# Mutating a nanobody against the calcium-binding protein NCS-1

Target, NCS-1: MGKSQSKLTTEELRELQECTKFDRKELQQWYKGFIKDCPSGELDKPEFQKIYKQFFPFGDPSTFADHVFKVFDANGNGKIEFKEFIVALSVTSRGELEDKLKWAFQLYDIDDNNSITFDEMLSIVDAIYKMVGTMVKLPPDEDTPEKRVTKIFSLMDKDKNGELTFEEFKEGSLKDPTIVQALSLYDGLV

Starting nanobody: QVQLQESGGGLVQAGDSLRLSCAASGRTISSLFIGWFRQAPGKEREFVAASILGEYYADSVKGRFTISRNNAKNTVYLQMNSLKPEDTAVYYCVAAGSLLEFTFLARSDGGYWGQGTQVTVSS

Computed backbone of the complex, before any changes:
Amino acid sequence: MGKSQSKLTTEELRELQECTKFDRKELQQWYKGFIKDCPSGELDKPEFQKIYKQFFPFGDPSTFADHVFKVFDANGNGKIEFKEFIVALSVTSRGELEDKLKWAFQLYDIDDNNSITFDEMLSIVDAIYKMVGTMVKLPPDEDTPEKRVTKIFSLMDKDKNGELTFEEFKEGSLKDPTIVQALSLYDGLV
Amino acid sequence: QVQLQESGGGLVQAGDSLRLSCAASGRTISSLFIGWFRQAPGKEREFVAASILGEYYADSVKGRFTISRNNAKNTVYLQMNSLKPEDTAVYYCVAAGSLLEFTFLARSDGGYWGQGTQVTVSS
């Protein structure tokens, strides 16, 4: 990618249009904002956290931002390039439900071992609650991270082994709108 | 594609109320993260309010502004009470398909933006 360029080239636009659901105008608009924030063309974790802190000033978004950063950083080099950034935006905002669920699963699967444990899901849900703070009114049976995760596992963990495979995660999310709402997947929280 | 059209801005005096409307087309608002940003002359755009899992407000407007939805009309509202001269700005309705996209809207021209409606509050 043209990391120090003010605009994406025609070839870069073609490549990004093939792997995202954004048109050329939208890609240039996102790129302009991205380069303004990180002129090097690479977004690091401190800057990523700063963006979240600016948007969520009433809570502590730092832990959630770190988890999201890990999913963005597909090549594991501690930097997010524009392609990684815009692909994640495309999947989360405009992707098919299964693609959104795959992205969300990667977020919850902290150890990247293709399984979500109770403790992994608890860590992410706790980070979400810390980020949004008291600004969100939650049902009494979901007003703590522990209550929400317990409810999710009771609905999804068929063999009661305390772990969710992607197929269990997907089946539960597709079959039960309450589970989707509880995970905030319908709203694209992740 | 989503198109957004704001209305309801105008010139008012301090202490007055206004109700802004944002009519959406192209997608139902139930599938969108929708909020309001504002930009005063010579200032950066700033977050005002958002309707996501709940209602979020900037500190400067909390308790005075209320965001709401009417899904049947595919419209989002911003009720602005106890207006102050500091609230003078162009108010933009903004929509995104995910919280992640919405989080980055203030820092880019991405997402779906309305044309804006001017609110002017005289002392």
């Amino acid at each position: 990618m043209g990391k120090s360029q003010s605009k994406l080239t025609t070839e870069e636009l073609r490549e990004l249009q093939e792997c995202t659901k954004f048109d050329r105008k939208e890609l240039q608009q996102w790129y302009k904002g991205f380069i303004k924030d990180c002129p090097s063309g690479e977004l690091d974790k401190p800057e990523f956290q700063k963006i979240y802190k600016q948007f969520f000033p009433f809570g502590d978004p730092s832990t959630f931002a770190d988890h999201v950063f890990k999913v963005f950083d597909a090549n594991g080099n501690g930097k997010i390039e524009f392609k990684e950034f815009i692909v994640a935006l495309s999947v989360t905002s405009r992707g098919e439900l299964e693609d959104k669920l795959k992205w969300a699963f990667q977020l919850y699967d902290i150890d990247d071992n293709n399984s979500i444990t109770f403790d992994e899901m608890l860590s992410i849900v706790d980070a979400i609650y810390k980020m949004v703070g008291t600004m969100v009114k939650l049902p009494p049976d979901e007003d703590t991270p522990e209550k929400r995760v317990t409810k999710i596992f009771s609905l999804m963990d068929k063999d009661k082994n305390g772990e969710l495979t992607f197929e269990e995660f997907k089946e539960g999310s597709l079959k039960d709108p309450t589970i989707v709402q509880a995970l905030s997947l319908y709203d694209g929280l992740v | 594609q989503v198109q957004l059209q704001e209305s309801g801005g105008g010139l008012v005096q301090a202490g007055d109320s206004l109700r802004l409307s944002c009519a959406a087309s192209g997608r139902t608002i139930s599938s969108l993260f929708i909020g309001w940003f504002r930009q005063a002359p010579g200032k950066e755009r700033e977050f005002v309010a958002a309707s996501i899992l709940g209602e979020y407000y900037a500190d400067s407007v909390k308790g005075r502004f209320t965001i709401s939805r009417n899904n049947a009309k595919n419209t989002v509202y911003l009720q602005m009470n106890s207006l102050k001269p500091e609230d003078t700005a162009v108010y933009y309705c903004v929509a995104a398909g995910s919280l992640l996209e919405f989080t980055f809207l203030a820092r880019s021209d991405g997402g779906y933006w309305g044309q804006g409606t001017q609110v002017t509050v005289s002392s």

The site is a largely helical, hydrophobic groove lined by target residues Trp30, Phe48, Ile51, Tyr52, Phe55, Phe85 and Leu89, with polar Asp37, Gln54, Thr92 and Ser93 around it. The nanobody lays CDR3 in this groove, while CDR2 meets the target near Met135. Numbering is sequential along each chain, not by an antibody scheme. All structures and binding outcomes here are computed predictions, not measurements.

## Round 1: G110L

G110L in CDR3 underperforms the starting design in silico. The glycine only grazes target Gln29 and Trp30, and the leucine variant cannot be placed reliably. The loop may need glycine's small size or flexibility here.

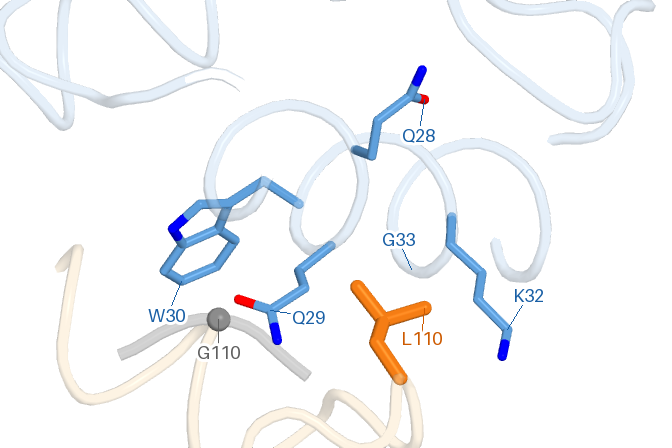
G110L, laid onto the earlier pose near target Gln29 and Trp30, with the old residue gray, the new one orange and target residues blue. Dashes in these pictures mark polar contacts in a single prediction; the text goes by what most predictions agree on, which may be fewer bonds.

## Round 2: F104Y

With F104Y in CDR3, predicted affinity decreases. Phenylalanine packs against target Trp30, Phe48, Ile51 and Phe85. Tyrosine hydrogen-bonds to target Asp37 but leaves Phe48 and Ile51, and the pose shifts. The hydroxyl seems to draw the ring away from its hydrophobic seat.

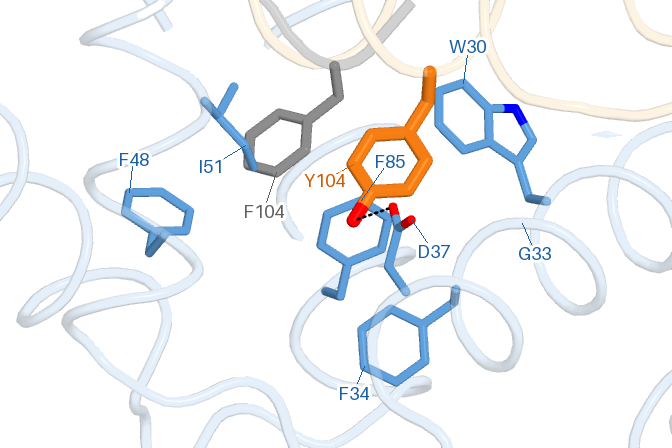
F104Y with target Trp30, Asp37, Phe48, Ile51 and Phe85.

## Round 3: F33R

F33R in CDR1 is predicted to strengthen binding and becomes the current lead. Phenylalanine rests on target Gly188, which arginine hardly reaches. Elsewhere, binder Arg27 gains a hydrogen bond to the backbone of target Ser93, so any benefit may be indirect.

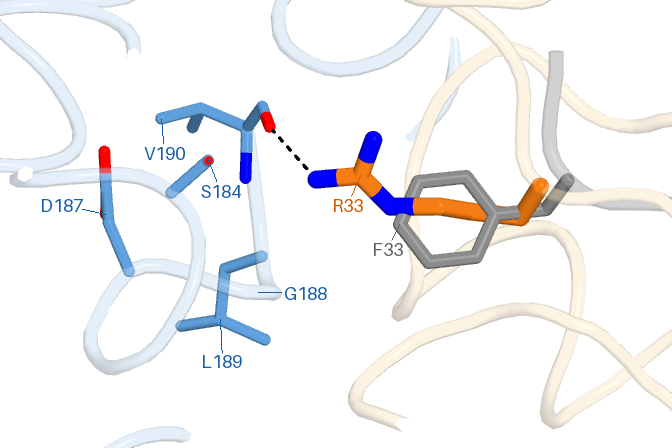
F33R beside target Ser184, Asp187 and Gly188.

## Round 4: E101D

E101D in CDR3 brings a large predicted loss. Glutamate packs on target Trp30 and Ser93 and hydrogen-bonds to the latter, whereas aspartate leaves the pose uncertain. The charge is unchanged, which suggests that reach matters.

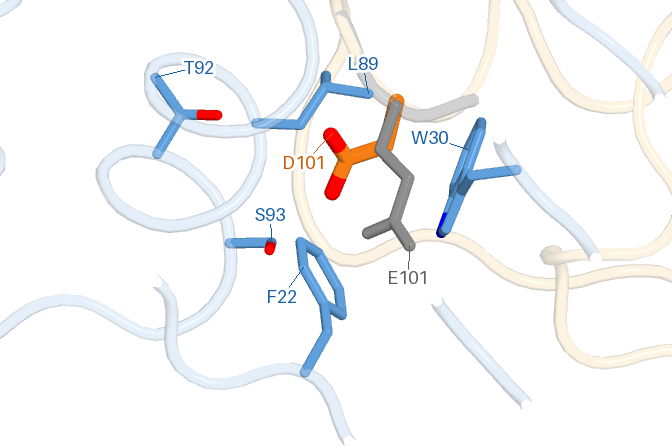
E101D near target Trp30, Leu89 and Ser93.

## Round 5: L99K

L99K in CDR3 underperforms the current lead in silico. Leucine contacts target Phe56 and Gly188, but lysine keeps only Gly188, and the hydrogen bond from binder Arg27 disappears. A charged tip is probably a poor substitute for leucine beside an aromatic ring.

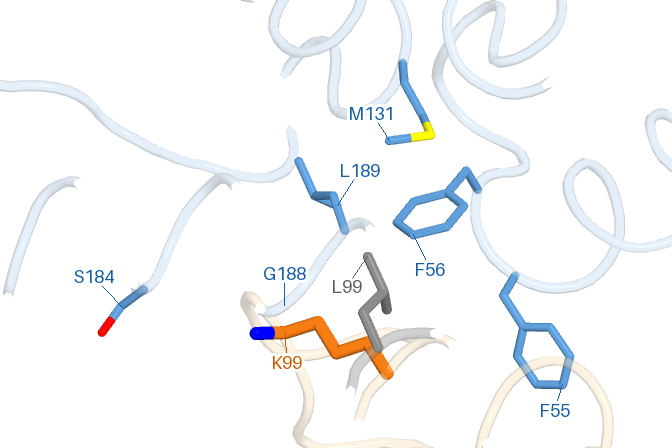
L99K with target Phe55, Phe56 and Gly188.

## Round 6: E101S

Predicted affinity decreases sharply with E101S. Serine still touches target Trp30 but loses Ser93. The pose shifts, and binder Ser98 lets go of target Thr92. Like aspartate, serine appears too short to do glutamate's job.

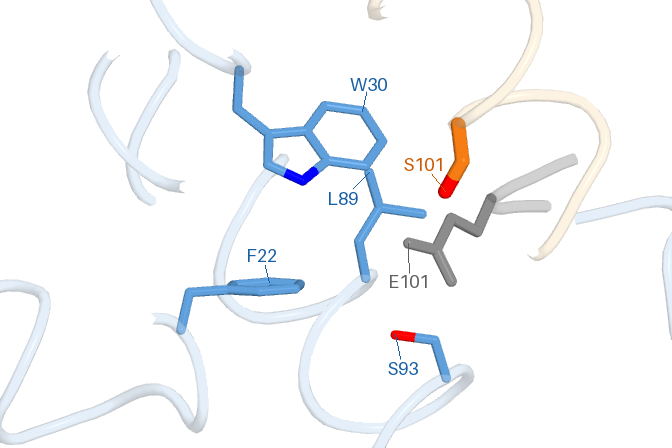
E101S near target Trp30, Leu89 and Ser93.

## Round 7: T103F

T103F in CDR3 is predicted to weaken binding. Threonine sits against target Tyr52, while phenylalanine lies on Ile51 and Phe55 instead. Binder Asp59 also loses target Phe58. The ring suits the hydrophobic surroundings but may be too bulky to settle beside Tyr52.

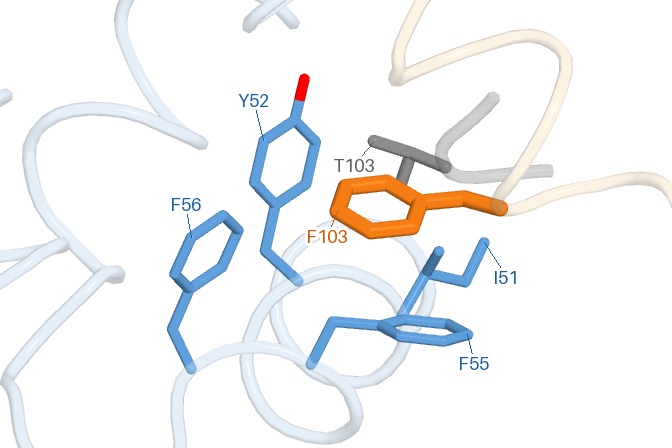
T103F among target Ile51, Tyr52, Phe55 and Phe56.

## Round 8: R27Y

R27Y in CDR1 gives a predicted loss. Arginine hydrogen-bonds to the backbone of target Ser93, although it lies near the like charge of target Lys100. Tyrosine finds no lasting partner, so relieving that repulsion apparently does not repay the lost bond.

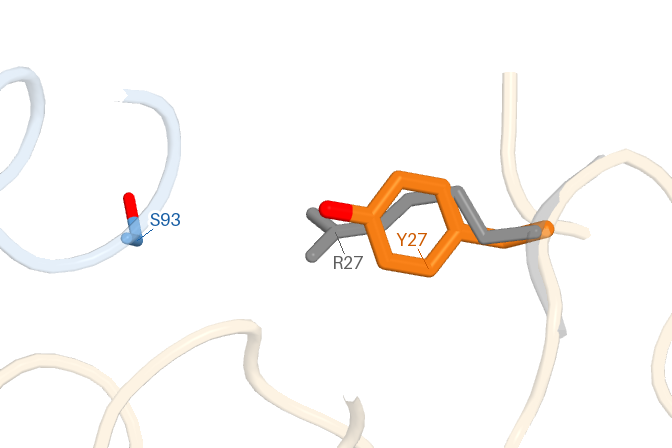
R27Y near target Ser93, with the old binder laid onto the new pose.

## Round 9: R107Y

Predicted affinity falls with R107Y in CDR3. Arginine forms salt bridges with target Asp37 and Glu47 and a hydrogen bond with Gln54. Tyrosine preserves the packing on target Asp37 and Ile51 but none of these polar links. This acidic edge seems to call for a positive charge.

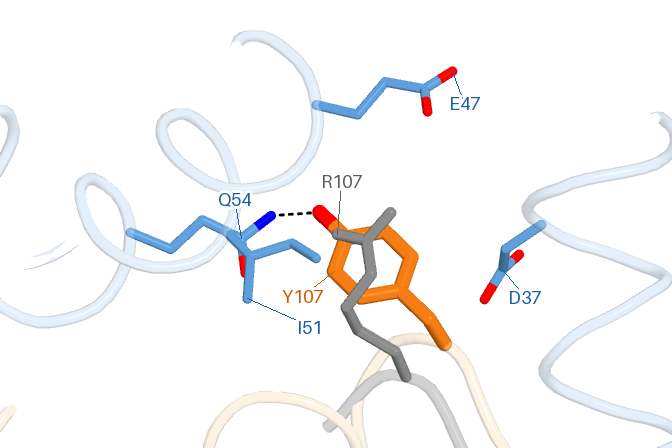
R107Y with target Asp37, Glu47, Ile51 and Gln54.

## Round 10: L100W and F104E

Together, L100W and F104E in CDR3 underperform by a wide margin in silico. Leucine contacts target Phe72, Ala88, Leu89 and Trp103, and phenylalanine occupies the pocket by target Phe48. The double mutant has no dependable pose. Crowding by tryptophan and burial of glutamate's charge are both plausible causes, and this round cannot separate them.

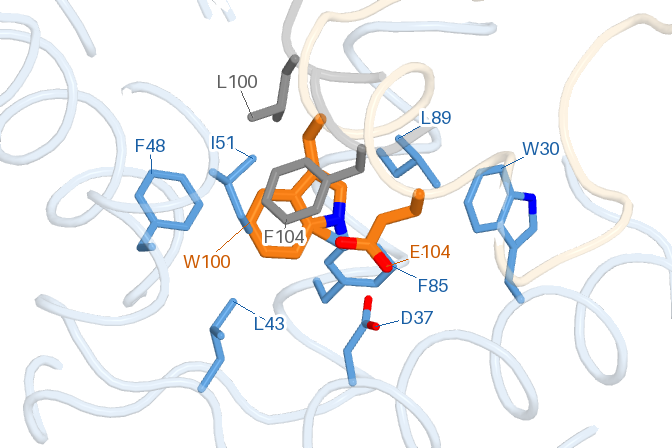
L100W and F104E with target Trp30, Phe48, Ile51, Phe85 and Leu89.

## Round 11: Y56Q and T103L

Y56Q in CDR2 with T103L in CDR3 outperforms the current lead in silico, and both are carried forward. Glutamine keeps tyrosine's contact with target Phe56 but gives up Met135, while binder Leu53 gains target Phe56. Leucine at 103 retains target Tyr52, which phenylalanine lost, and adds Phe55. A medium aliphatic side chain may fit here, though neither mutation can be credited alone.

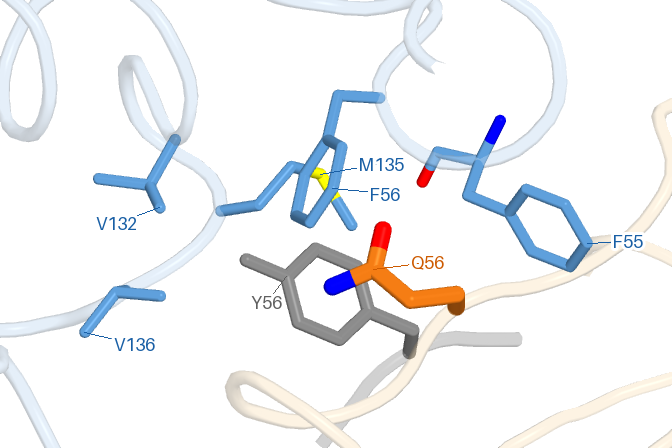
Y56Q near target Phe55, Phe56 and Met135.

## Round 12: S98N

S98N in CDR3 is predicted to weaken binding. Serine hydrogen-bonds to target Thr92 and packs on Thr92 and Ser93. Asparagine bonds to the Thr92 backbone and touches target Val190, while binder Glu101 loses its hold on target Ser93. The larger side chain may disturb this small polar network.

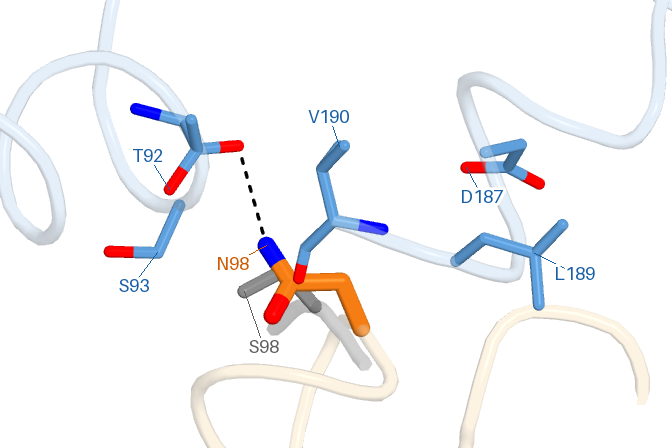
S98N with target Thr92, Ser93 and Val190.

## Round 13: L105M

Predicted affinity increases with L105M in CDR3, and the mutation joins the current lead. Both side chains pack on target Trp30. The new contacts are nearby: binder Ala106 meets target Phe55, and binder Ser108 hydrogen-bonds to the backbone of target Gln29. Flexible, unbranched methionine may let the loop settle more closely.

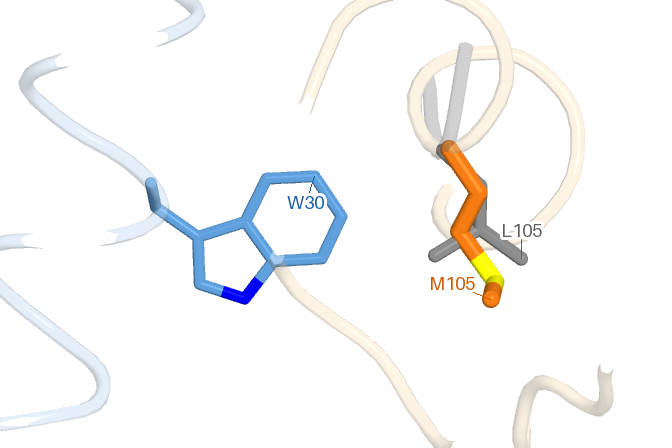
L105M beside target Trp30.

## Round 14: S108G

The result of S108G in CDR3 is a predicted loss. Serine's hydrogen bond to target Gln29 and its packing on Trp30 vanish, and glycine merely brushes target Gly33. Binder Ala106 also loses target Phe55, suggesting that serine helps steady this stretch.

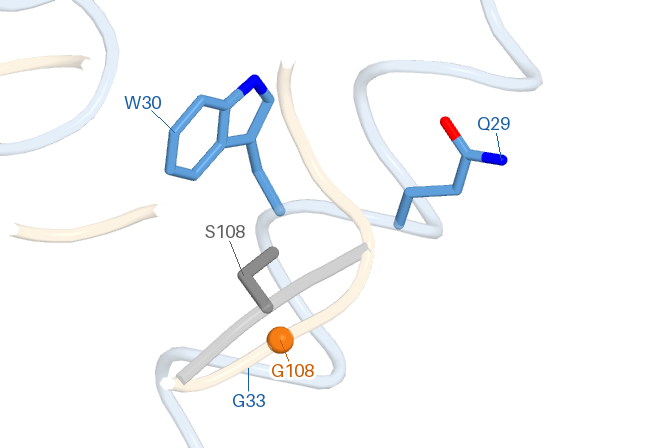
S108G near target Gln29, Trp30 and Gly33.

## Round 15: L103Y and Y112E

L103Y with Y112E, both in CDR3, underperforms the current lead in silico. Tyrosine at 103 keeps target Phe55 and reaches Ile51, Gln54 and Asp37, hydrogen-bonding to the last, but leaves Tyr52. Glutamate at 112 loses a faint contact with target Arg94, and binder Ser98 loses its bond to target Thr92. The departure from Tyr52 echoes T103F, but either mutation could be responsible.

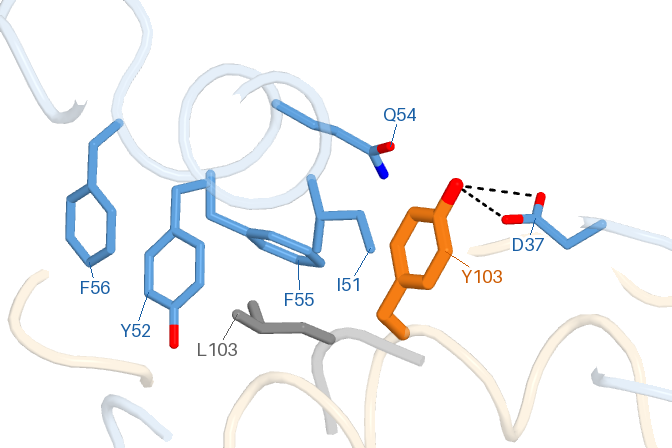
L103Y with target Asp37, Ile51, Tyr52, Gln54 and Phe55.

## Round 16: R33F

R33F, which restores the original CDR1 residue, brings a predicted gain and becomes the current lead. Arginine only skims target Ser184 and Gly188, whereas phenylalanine packs on Ser184. Binder Lys62 also gains target Met135. The reversal of round 3 suggests that the preference here depends on the mutations acquired since, though the contacts do not show how.

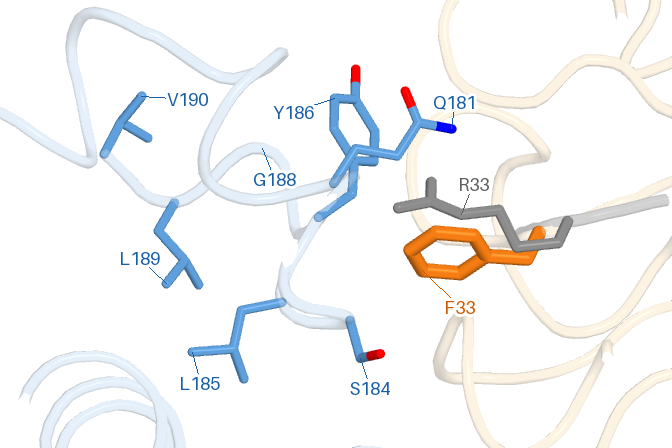
R33F near target Ser184, Tyr186 and Gly188.

## Round 17: F33M

F33M leaves predicted affinity about the same, and the current lead keeps phenylalanine. Methionine trades the contact with target Ser184 for one with Asp187. This target loop seems able to accommodate either hydrophobic side chain.

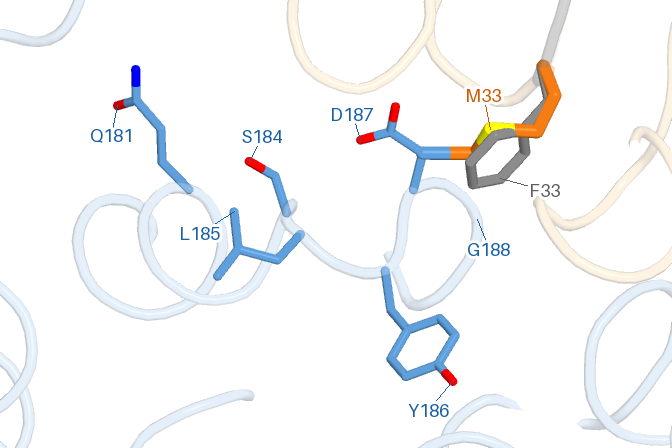
F33M near target Ser184 and Asp187.

## The final design

The best design overall comes from round 16 and differs from the start by Y56Q, T103L and L105M. It far outperforms the starting nanobody in silico, and its interface is modelled with confidence.

Final nanobody: QVQLQESGGGLVQAGDSLRLSCAASGRTISSLFIGWFRQAPGKEREFVAASILGEQYADSVKGRFTISRNNAKNTVYLQMNSLKPEDTAVYYCVAAGSLLEFLFMARSDGGYWGQGTQVTVSS

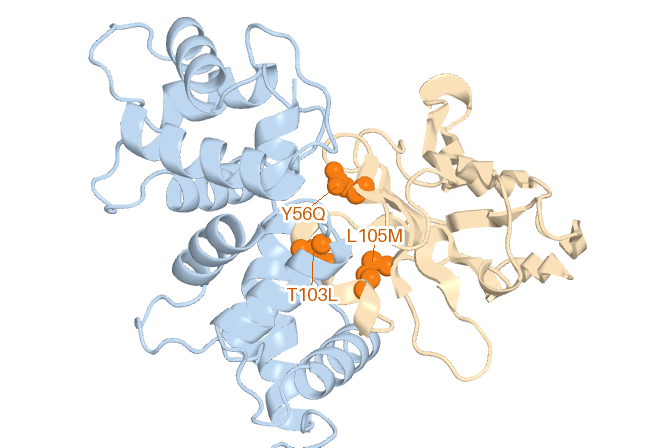
The whole final complex, with the target pale blue, the binder pale orange and side chains that differ from the start as orange spheres.

## What NCS-1 wants from a binder

The predictions favor a hydrophobic CDR3 core of closely matched size. Binder Leu100 packs against target Phe72 and Leu89, and Phe104 fills the pocket formed by target Trp30, Phe48, Ile51 and Phe85. Leucine at 103, introduced alongside Gln56, spans target Tyr52 and Phe55. Methionine is preferred to leucine at 105, and leucine to lysine at 99.

Around that core, the predictions favor specific polar side chains: a small serine at 98 for target Thr92, a long glutamate at 101 for target Trp30 and Ser93, arginine at 107 for target Asp37 and Gln54, and serine at 108 for the target Gln29 backbone. In CDR1, arginine fares better than tyrosine at 27, while the choice at 33 appears to depend on context.

They argue most strongly against shortening Glu101 and against combining tryptophan at 100 with an acid at 104. They also disfavor aromatic rings at 103, a hydroxyl on the ring at 104, loss of the charge at 107 and leucine in place of Gly110.